Student: The target is ribosome maturation factor RimM from Bacteroidales, a protein that helps assemble the small ribosomal subunit.

Its sequence: MSEDVDLIQVARILKSNGTDGELLISFRDIAPEDIDTQEPVFIYCDGLPVPFFITAFAQRGRNRALVKFADVNSFDDAEEICGQAVYVNAEDYSDLDTSEEGDFSMLAGWTLEDAEGVKIGTITDYENIPGNPCLYVETKNGQVMIPLHEELILSIDEKNQTLTMEIPEGLI

The starting minibinder, 78 residues long: SHERYFRRYEKAIARMENPIKQLKFYMMYLEVLMTLINAKKAAGEYGSPAGRELVARYDRISKEYMALRRAYEASLRQ

Modelled complex:
């Protein structure tokens, strides 16, 4: 479960302020003055973390601020994100957050084939990108990064050291 | 539409000067794209025009990520 991006909630958007997209935001786990206004924050939109840059920040009381975000410039823009939690990247606030994932380095040296059995190339390395583990594959056109995701795996042939994956045409 | 979310990521990356921060944002963007691609697969729409457009975007962004990562790693060997 902890394979999600390391985002931590630090605030919540309470309401729009005025008609130009300004928002009243309440902080709970960090004081408003401790937010790095030069770094983006993240707000989940349609279940996806989306970055927002702060363009104006004015503290209002102990744990609140009036905040402008880039490209949030109307009442309607602001209302789309009212009530949402505001997240920051935990790595900016902790250097001890490490993710341990399974080691797929044993795939190095294996052949990668597409769904039609065509050799795509030789797997040269694995990178455990949090939430997006990837294979590095040496093809005739150079190195390609291909996501190692269960839904794309069609077969694993340990005897012949061959991994067969669904590889959408846009990745070659 | 999700296009406005993609633009926010791309603007963020273009604005950044720190390659470590850029790499981190590329990783987040690739994860977002993969989440959407997997949703298309689960819906039986993997080969749809929308699914193919997501895959094409993933390919472009992954190549940008790999190029930046290689350049950054080369700079560490100095």
């Amino acid at each position: 479960m902890s394979e999600d991006v390391d985002l931590i909630q630090v605030a919540r958007i309470l309401k729009s302020n005025g008609t130009d997209g300004e928002l009243l935001i309440s902080f709970r786990d960090i004081a408003p003055e401790d937010i790095d206004t030069q770094e983006p924050v993240f707000i989940y939109c349609d279940g996806l973390p989306v970055p927002f840059f702060i363009t104006a920040f004015a503290q209002r009381g102990r744990n609140r601020a009036l905040v402008k975000f880039a490209d949030v410039n109307s009442f309607d823009d602001a209302e789309e994100i009212c009530g949402q939690a505001v997240y920051v990247n935990a790595e900016d606030y902790s250097d001890l957050d490490t993710s341990e994932e399974g080691d797929f380095s044993m795939l190095a040296g294996w052949t990668l084939e597409d769904a039609e059995g065509v050799k795509i190339g030789t797997i040269t390395d694995y990178e455990n990108i949090p939430g997006n583990p990837c294979l590095y594959v040496e093809t005739k056109n150079g190195q390609v990064m291909i996501p190692l995701h269960e839904e794309l795996i069609l077969s694993i042939d340990e005897k012949n050291q061959t991994l067969t994956m669904e590889i959408p045409e846009g990745l070659i | 539409s999700h296009e406005r979310y993609f633009r926010r990521y791309e603007k963020a990356i273009a604005r950044m000067e720190n390659p470590i921060k850029q790499l981190k944002f590329y990783m987040m963007y690739l994860e977002v794209l993969m989440t959407l691609i997997n949703a298309k697969k689960a819906a039986g729409e993997y080969g749809s025009p929308a699914g193919r457009e997501l895959v094409a975007r993933y390919d472009r962004i992954s190549k940008e990520y790999m190029a930046l990562r290689r350049a950054y790693e080369a700079s560490l060997r100095q």

What is the site like?

Tutor: It centers on a hydrophobic stretch of the target, Leu48 to Phe53, bordered by acidic residues such as Glu39, Asp46 and Asp71. Binder helices 1 and 2 cover it, and the starting model also lays helices 2 and 3 against the target's C-terminal region. All structures and binding outcomes here are computed, not measured.

Student: What does Y9S do in helix 1?

Tutor: It underperforms the start in silico. Binder Tyr9 rests against target Pro49 and Pro51 and hydrogen-bonds to the Pro49 backbone, whereas serine only grazes Pro51. The pose shifts, and binder Tyr5 loses its bond to target Asp46.

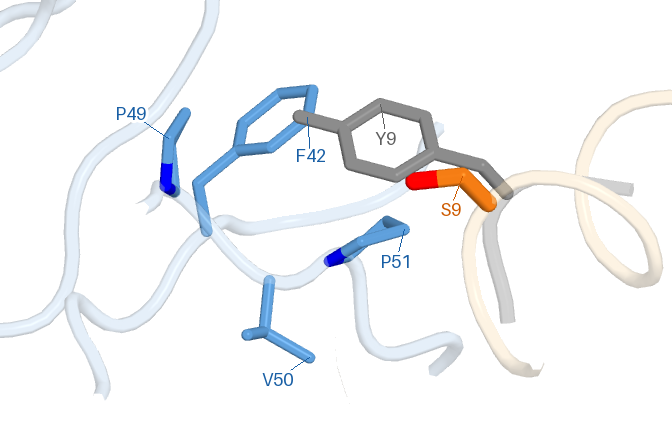
Y9S near target Pro49 and Pro51, with the old side chain gray, the new one orange and target residues blue. Here and below, any dashes link polar atoms that lie close in one sampled model; the text counts only contacts that most of the models share.

Student: And R8V, next door?

Tutor: That mutant is predicted to bind far more weakly. Binder Arg8 lies along target Val50, Pro51 and Phe52 and hydrogen-bonds to the backbone of Ala70 and Asp71. Valine lacks both the reach and the side-chain donors, a plausible cause, though its pose is too uncertain to interpret.

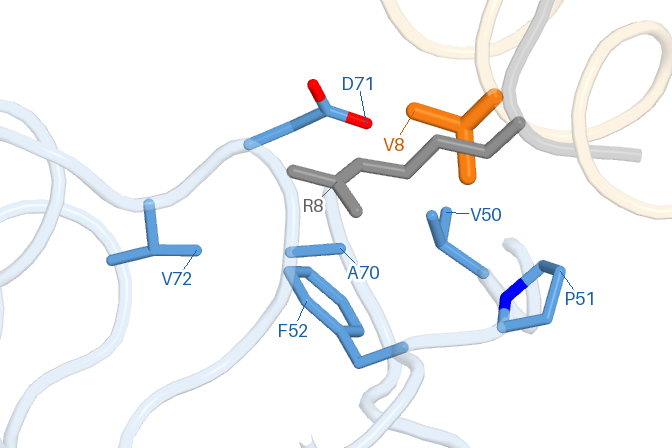
R8V beside target Val50 to Phe52 and Ala70 to Val72.

Student: What about K24Q in helix 2?

Tutor: It outperforms the start in silico and becomes the working design. The lysine's salt bridges to target Glu91 and Asp92 give way to a hydrogen bond with Glu91 and packing against Glu3 and Val5. That combination apparently suits this spot better than charge pairing alone.

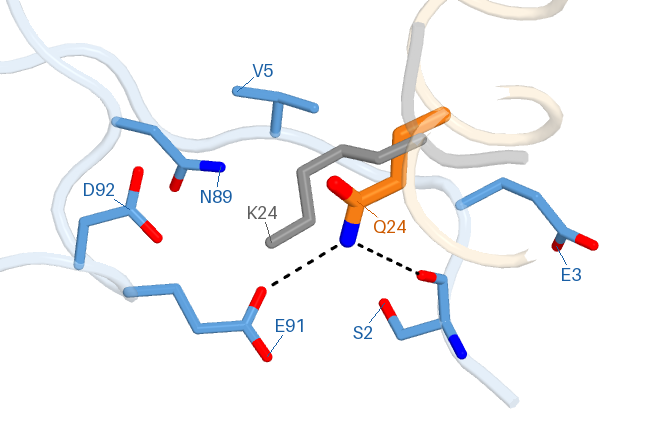
K24Q among target Glu3, Val5, Glu91 and Asp92.

Student: How does Y9M fare?

Tutor: It is computed to be strongly unfavorable. Methionine still meets target Pro51 but loses the packing and hydrogen bond at Pro49, and binder Tyr5 again lets go of target Asp46. Hydrophobic bulk alone seems insufficient here.

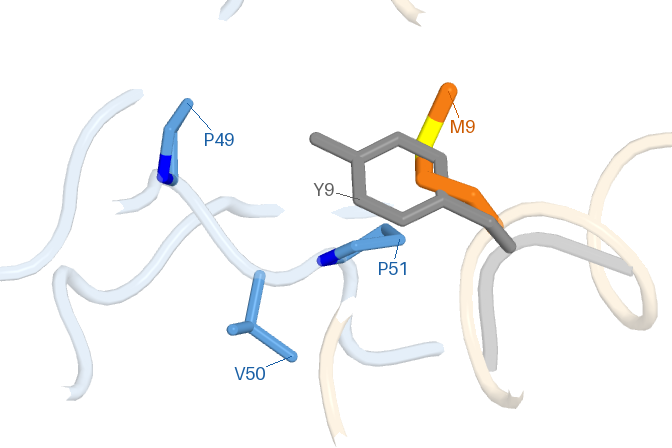
Y9M beside target Pro49, Val50 and Pro51.

Student: And K21H, early in helix 2?

Tutor: This change is expected to hurt. Binder Lys21 forms salt bridges with target Glu39 and Asp92. Histidine, shorter and mostly neutral, hardly reaches either, which probably accounts for the loss.

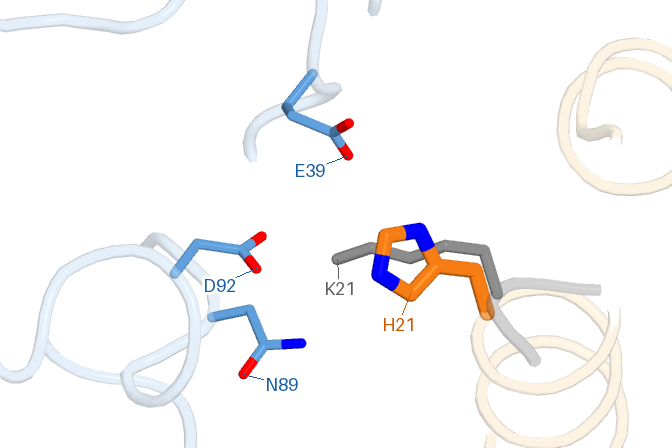
K21H with target Glu39, Asn89 and Asp92.

Student: What happens with L36Y, farther along that helix?

Tutor: It is predicted to destabilize the complex greatly. Either side chain leans on target Leu48, but with tyrosine, binder Val32 loses contact with target Pro49. The larger ring may disturb nearby packing, though the contacts hardly explain so large an effect.

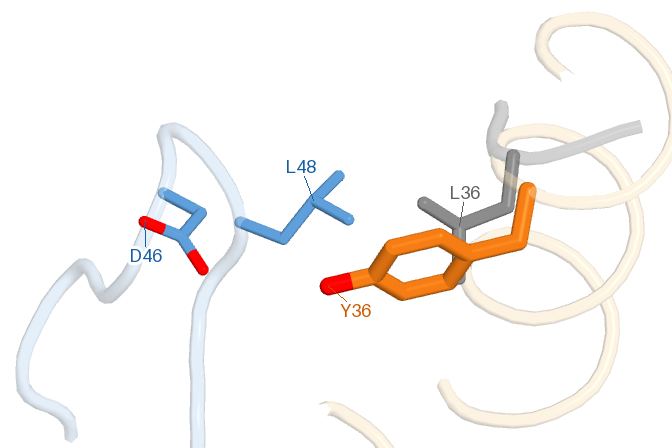
L36Y near target Asp46 and Leu48.

Student: Suppose Y5R and R69F come together?

Tutor: The pair underperforms by a wide margin in silico. In helix 1, arginine keeps the tyrosine's packing against target Cys45 and Val50 but replaces the packing and hydrogen bond at Asp46 with a salt bridge. In helix 3, binder Arg69 only brushes target Met1 and Glu3 in the working design, and phenylalanine finds no lasting partner. The pose also shifts, and neither change can be blamed alone.

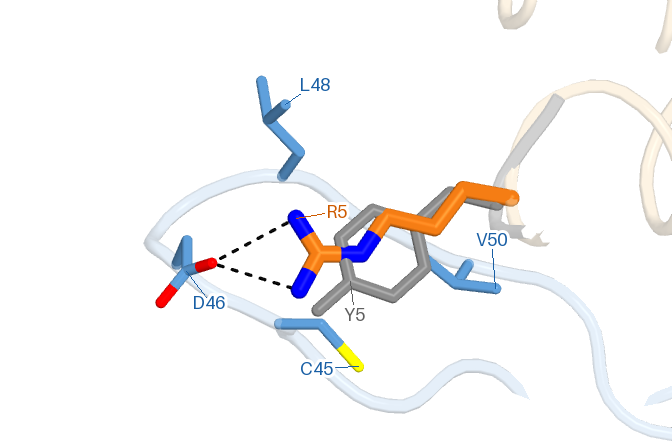
Y5R against target Cys45, Asp46, Leu48 and Val50.

Student: And Y5H with Q24D?

Tutor: Much weaker binding is predicted. Binder His5 still touches target Cys45 and Val50 and hydrogen-bonds to Asp46. Binder Asp24, however, gives up the glutamine's contacts and puts a negative charge near target Glu91. Repulsion is a likely cause, though this mutant doesn't isolate it.

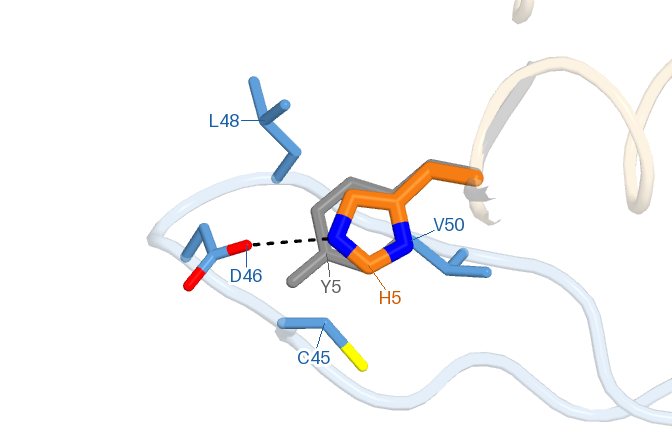
Y5H near target Cys45, Asp46 and Val50, with the old binder overlaid on the new pose.

Student: What of Y9W plus A12V, both in helix 1?

Tutor: The mutant performs about equally in silico, so the working design stays. Tryptophan retains the tyrosine's contacts, including the backbone bond, and adds target Phe42. Valine extends the alanine's contact with target Phe53 to Pro40 and Pro51. But the pose shifts, and binder Gln24, Phe25 and Val32 lose some packing, perhaps cancelling the gains. Alongside the serine and methionine results, this suggests position 9 suits an aromatic hydrogen-bond donor.

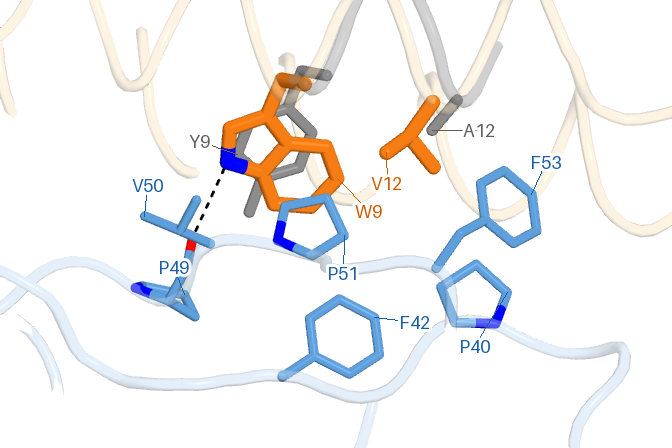
Y9W and A12V over target Pro40, Phe42, Pro49, Pro51 and Phe53.

Student: How about E10D with M27K?

Tutor: Together they are predicted to stabilize the complex, and both join the working design. Binder position 10, in helix 1, has no persistent target contact either way. In helix 2, Lys27 preserves the methionine's packing against target Glu3 and adds a salt bridge to Asp4. Binder Leu23 and Tyr65 also settle against target Glu3, while binder Gln24 gains a bond to target Asn89. A positive charge plausibly suits the target's acidic N-terminus, but the two changes aren't tested separately.

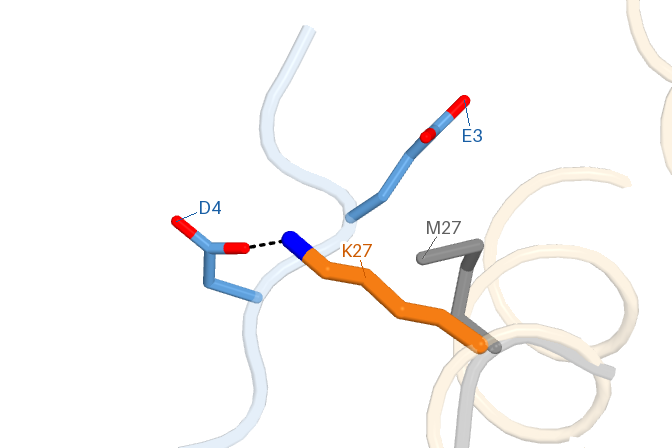
M27K next to target Glu3 and Asp4.

Student: What do M28Q and R69K do together?

Tutor: They are expected to hurt badly. Binder Met28, in helix 2, sits against target Val5 and Phe42, and glutamine keeps only Val5. Binder Lys69 loses the arginine's faint touch on target Glu3. Binder Leu23 and Gln24 also lose contacts, and binder Glu31 comes near the like-charged target Asp4. A polar amide on a hydrophobic patch may be the trouble, although R69K could contribute.

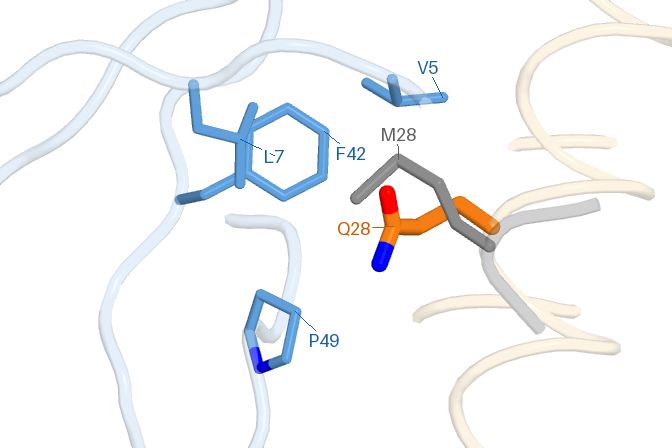
M28Q among target Val5, Leu7, Phe42 and Pro49.

Student: And R69Y alone?

Tutor: It is computed to be roughly neutral and isn't kept. Both side chains merely skim target Glu3, so there seems little to gain or lose.

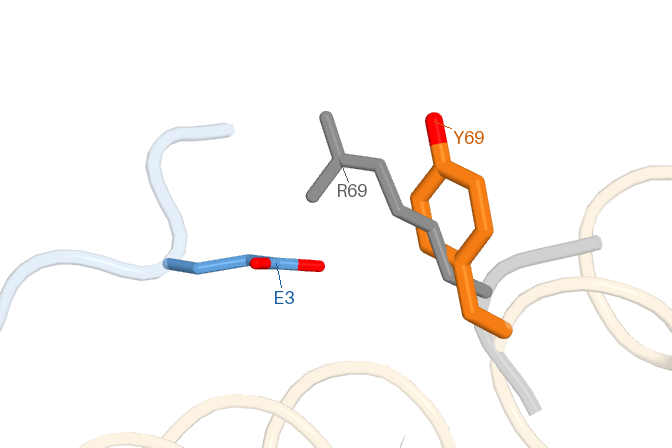
R69Y near target Glu3.

Student: What does F25L do in helix 2?

Tutor: This mutant is predicted to bind more tightly and becomes the working design. Binder Phe25 touches target Pro40, Phe42 and Pro51, while leucine touches only Phe42. Around it, binder Ala12 gains target Pro51, binder Lys21 packs against target Glu39, and the binder's loop residue Met16 moves from target Pro40 to Phe53. The smaller side chain may let its neighbors fit better.

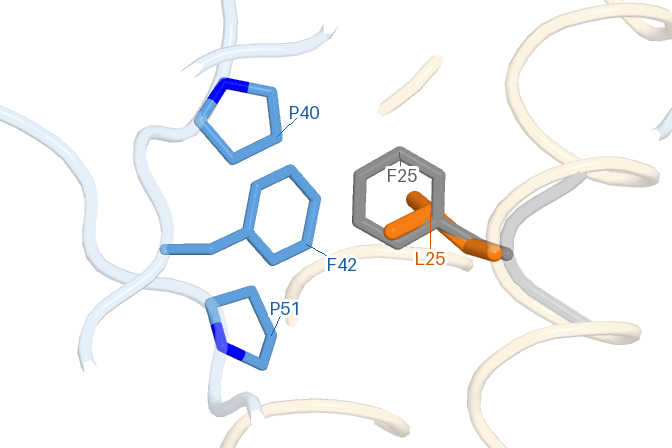
F25L facing target Pro40, Phe42 and Pro51.

Student: And H2Y, at the beginning of helix 1?

Tutor: Predicted binding is essentially unchanged, so histidine stays. Binder His2 makes glancing contact with target Asp46 and Leu48. Tyrosine packs against Leu48, but that extra contact appears to add little.

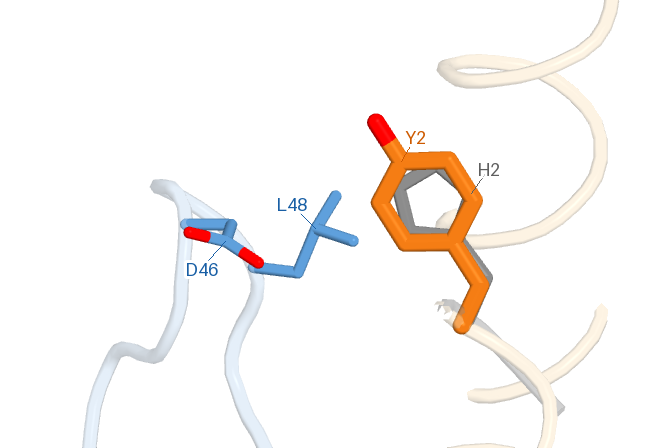
H2Y beside target Asp46 and Leu48.

Student: What about K11T with L25R?

Tutor: That combination is computed to be highly unfavorable. Threonine removes the helix 1 salt bridge from binder Lys11 to target Asp71. Binder Arg25 pairs with target Glu39 and touches Pro40 but leaves Phe42, and binder Met16 and Tyr65 lose packing too. The new salt bridge seemingly cannot repay these losses, though each change's share is unknown.

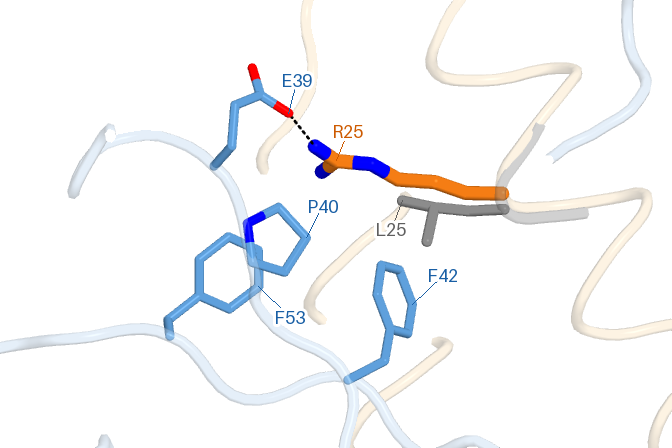
L25R with target Glu39, Pro40, Phe42 and Phe53.

Student: How does Y5H do by itself?

Tutor: It roughly matches the working design in silico and isn't adopted. Histidine loses packing against target Asp46 and Leu48 but keeps Cys45, Val50 and the Asp46 hydrogen bond, while binder His2 picks up contact with that aspartate. This points to Q24D as the problem in the earlier pair, although the working design has changed since.

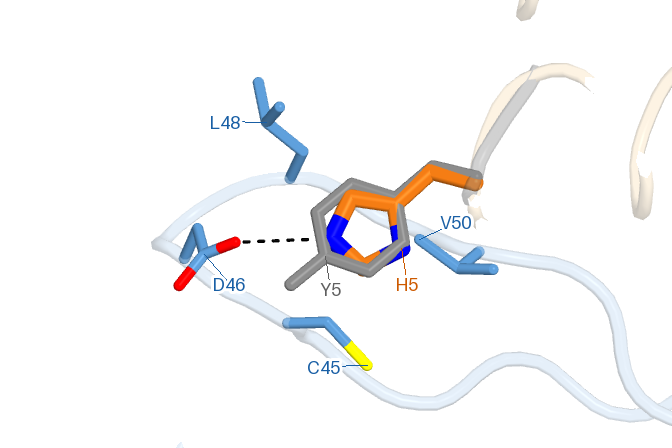
Y5H against target Cys45, Asp46, Leu48 and Val50.

Student: Which design ranks highest overall?

Tutor: The one carrying E10D, K24Q, F25L and M27K, which far outperforms the start in silico. Its interface is confidently predicted, with helix 3 meeting the target's N-terminus instead of its C-terminal region.

Its sequence: SHERYFRRYDKAIARMENPIKQLQLYKMYLEVLMTLINAKKAAGEYGSPAGRELVARYDRISKEYMALRRAYEASLRQ

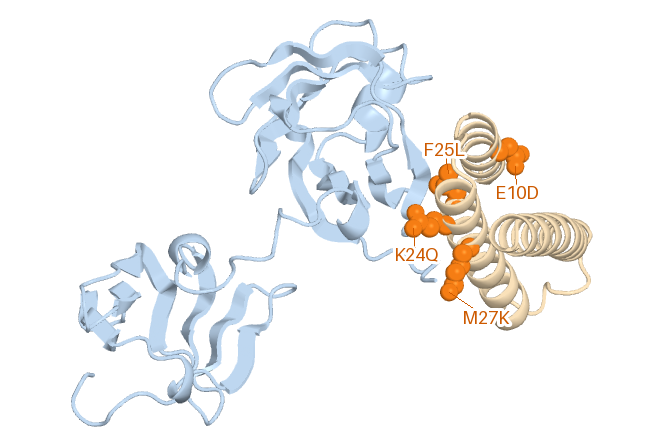
The whole final complex, with the target pale blue, the binder pale orange and side chains that differ from the start as orange spheres.

Student: So what does this target want from a binder?

Tutor: On binder helix 1, the predictions favor side chains that both pack and hydrogen-bond: arginine at 8, an aromatic donor at 9, and tyrosine or histidine at 5. On helix 2, they favor medium-sized hydrophobic residues, with Leu25 and Met28 against target Phe42, and binder Leu36 against target Leu48. Around that core, they favor binder lysines at 21 and probably 11 and 27 facing the target's acids, with neutral glutamine at 24.

They disfavor valine at binder position 8, serine or methionine at 9, histidine at 21 and tyrosine at 36. Paired changes also caution, less firmly, against an acid at 24, arginine at 5 or 25, and a polar residue at 28. Extra contacts alone don't ensure tighter predicted binding, so judge each change also by how its neighbors fit.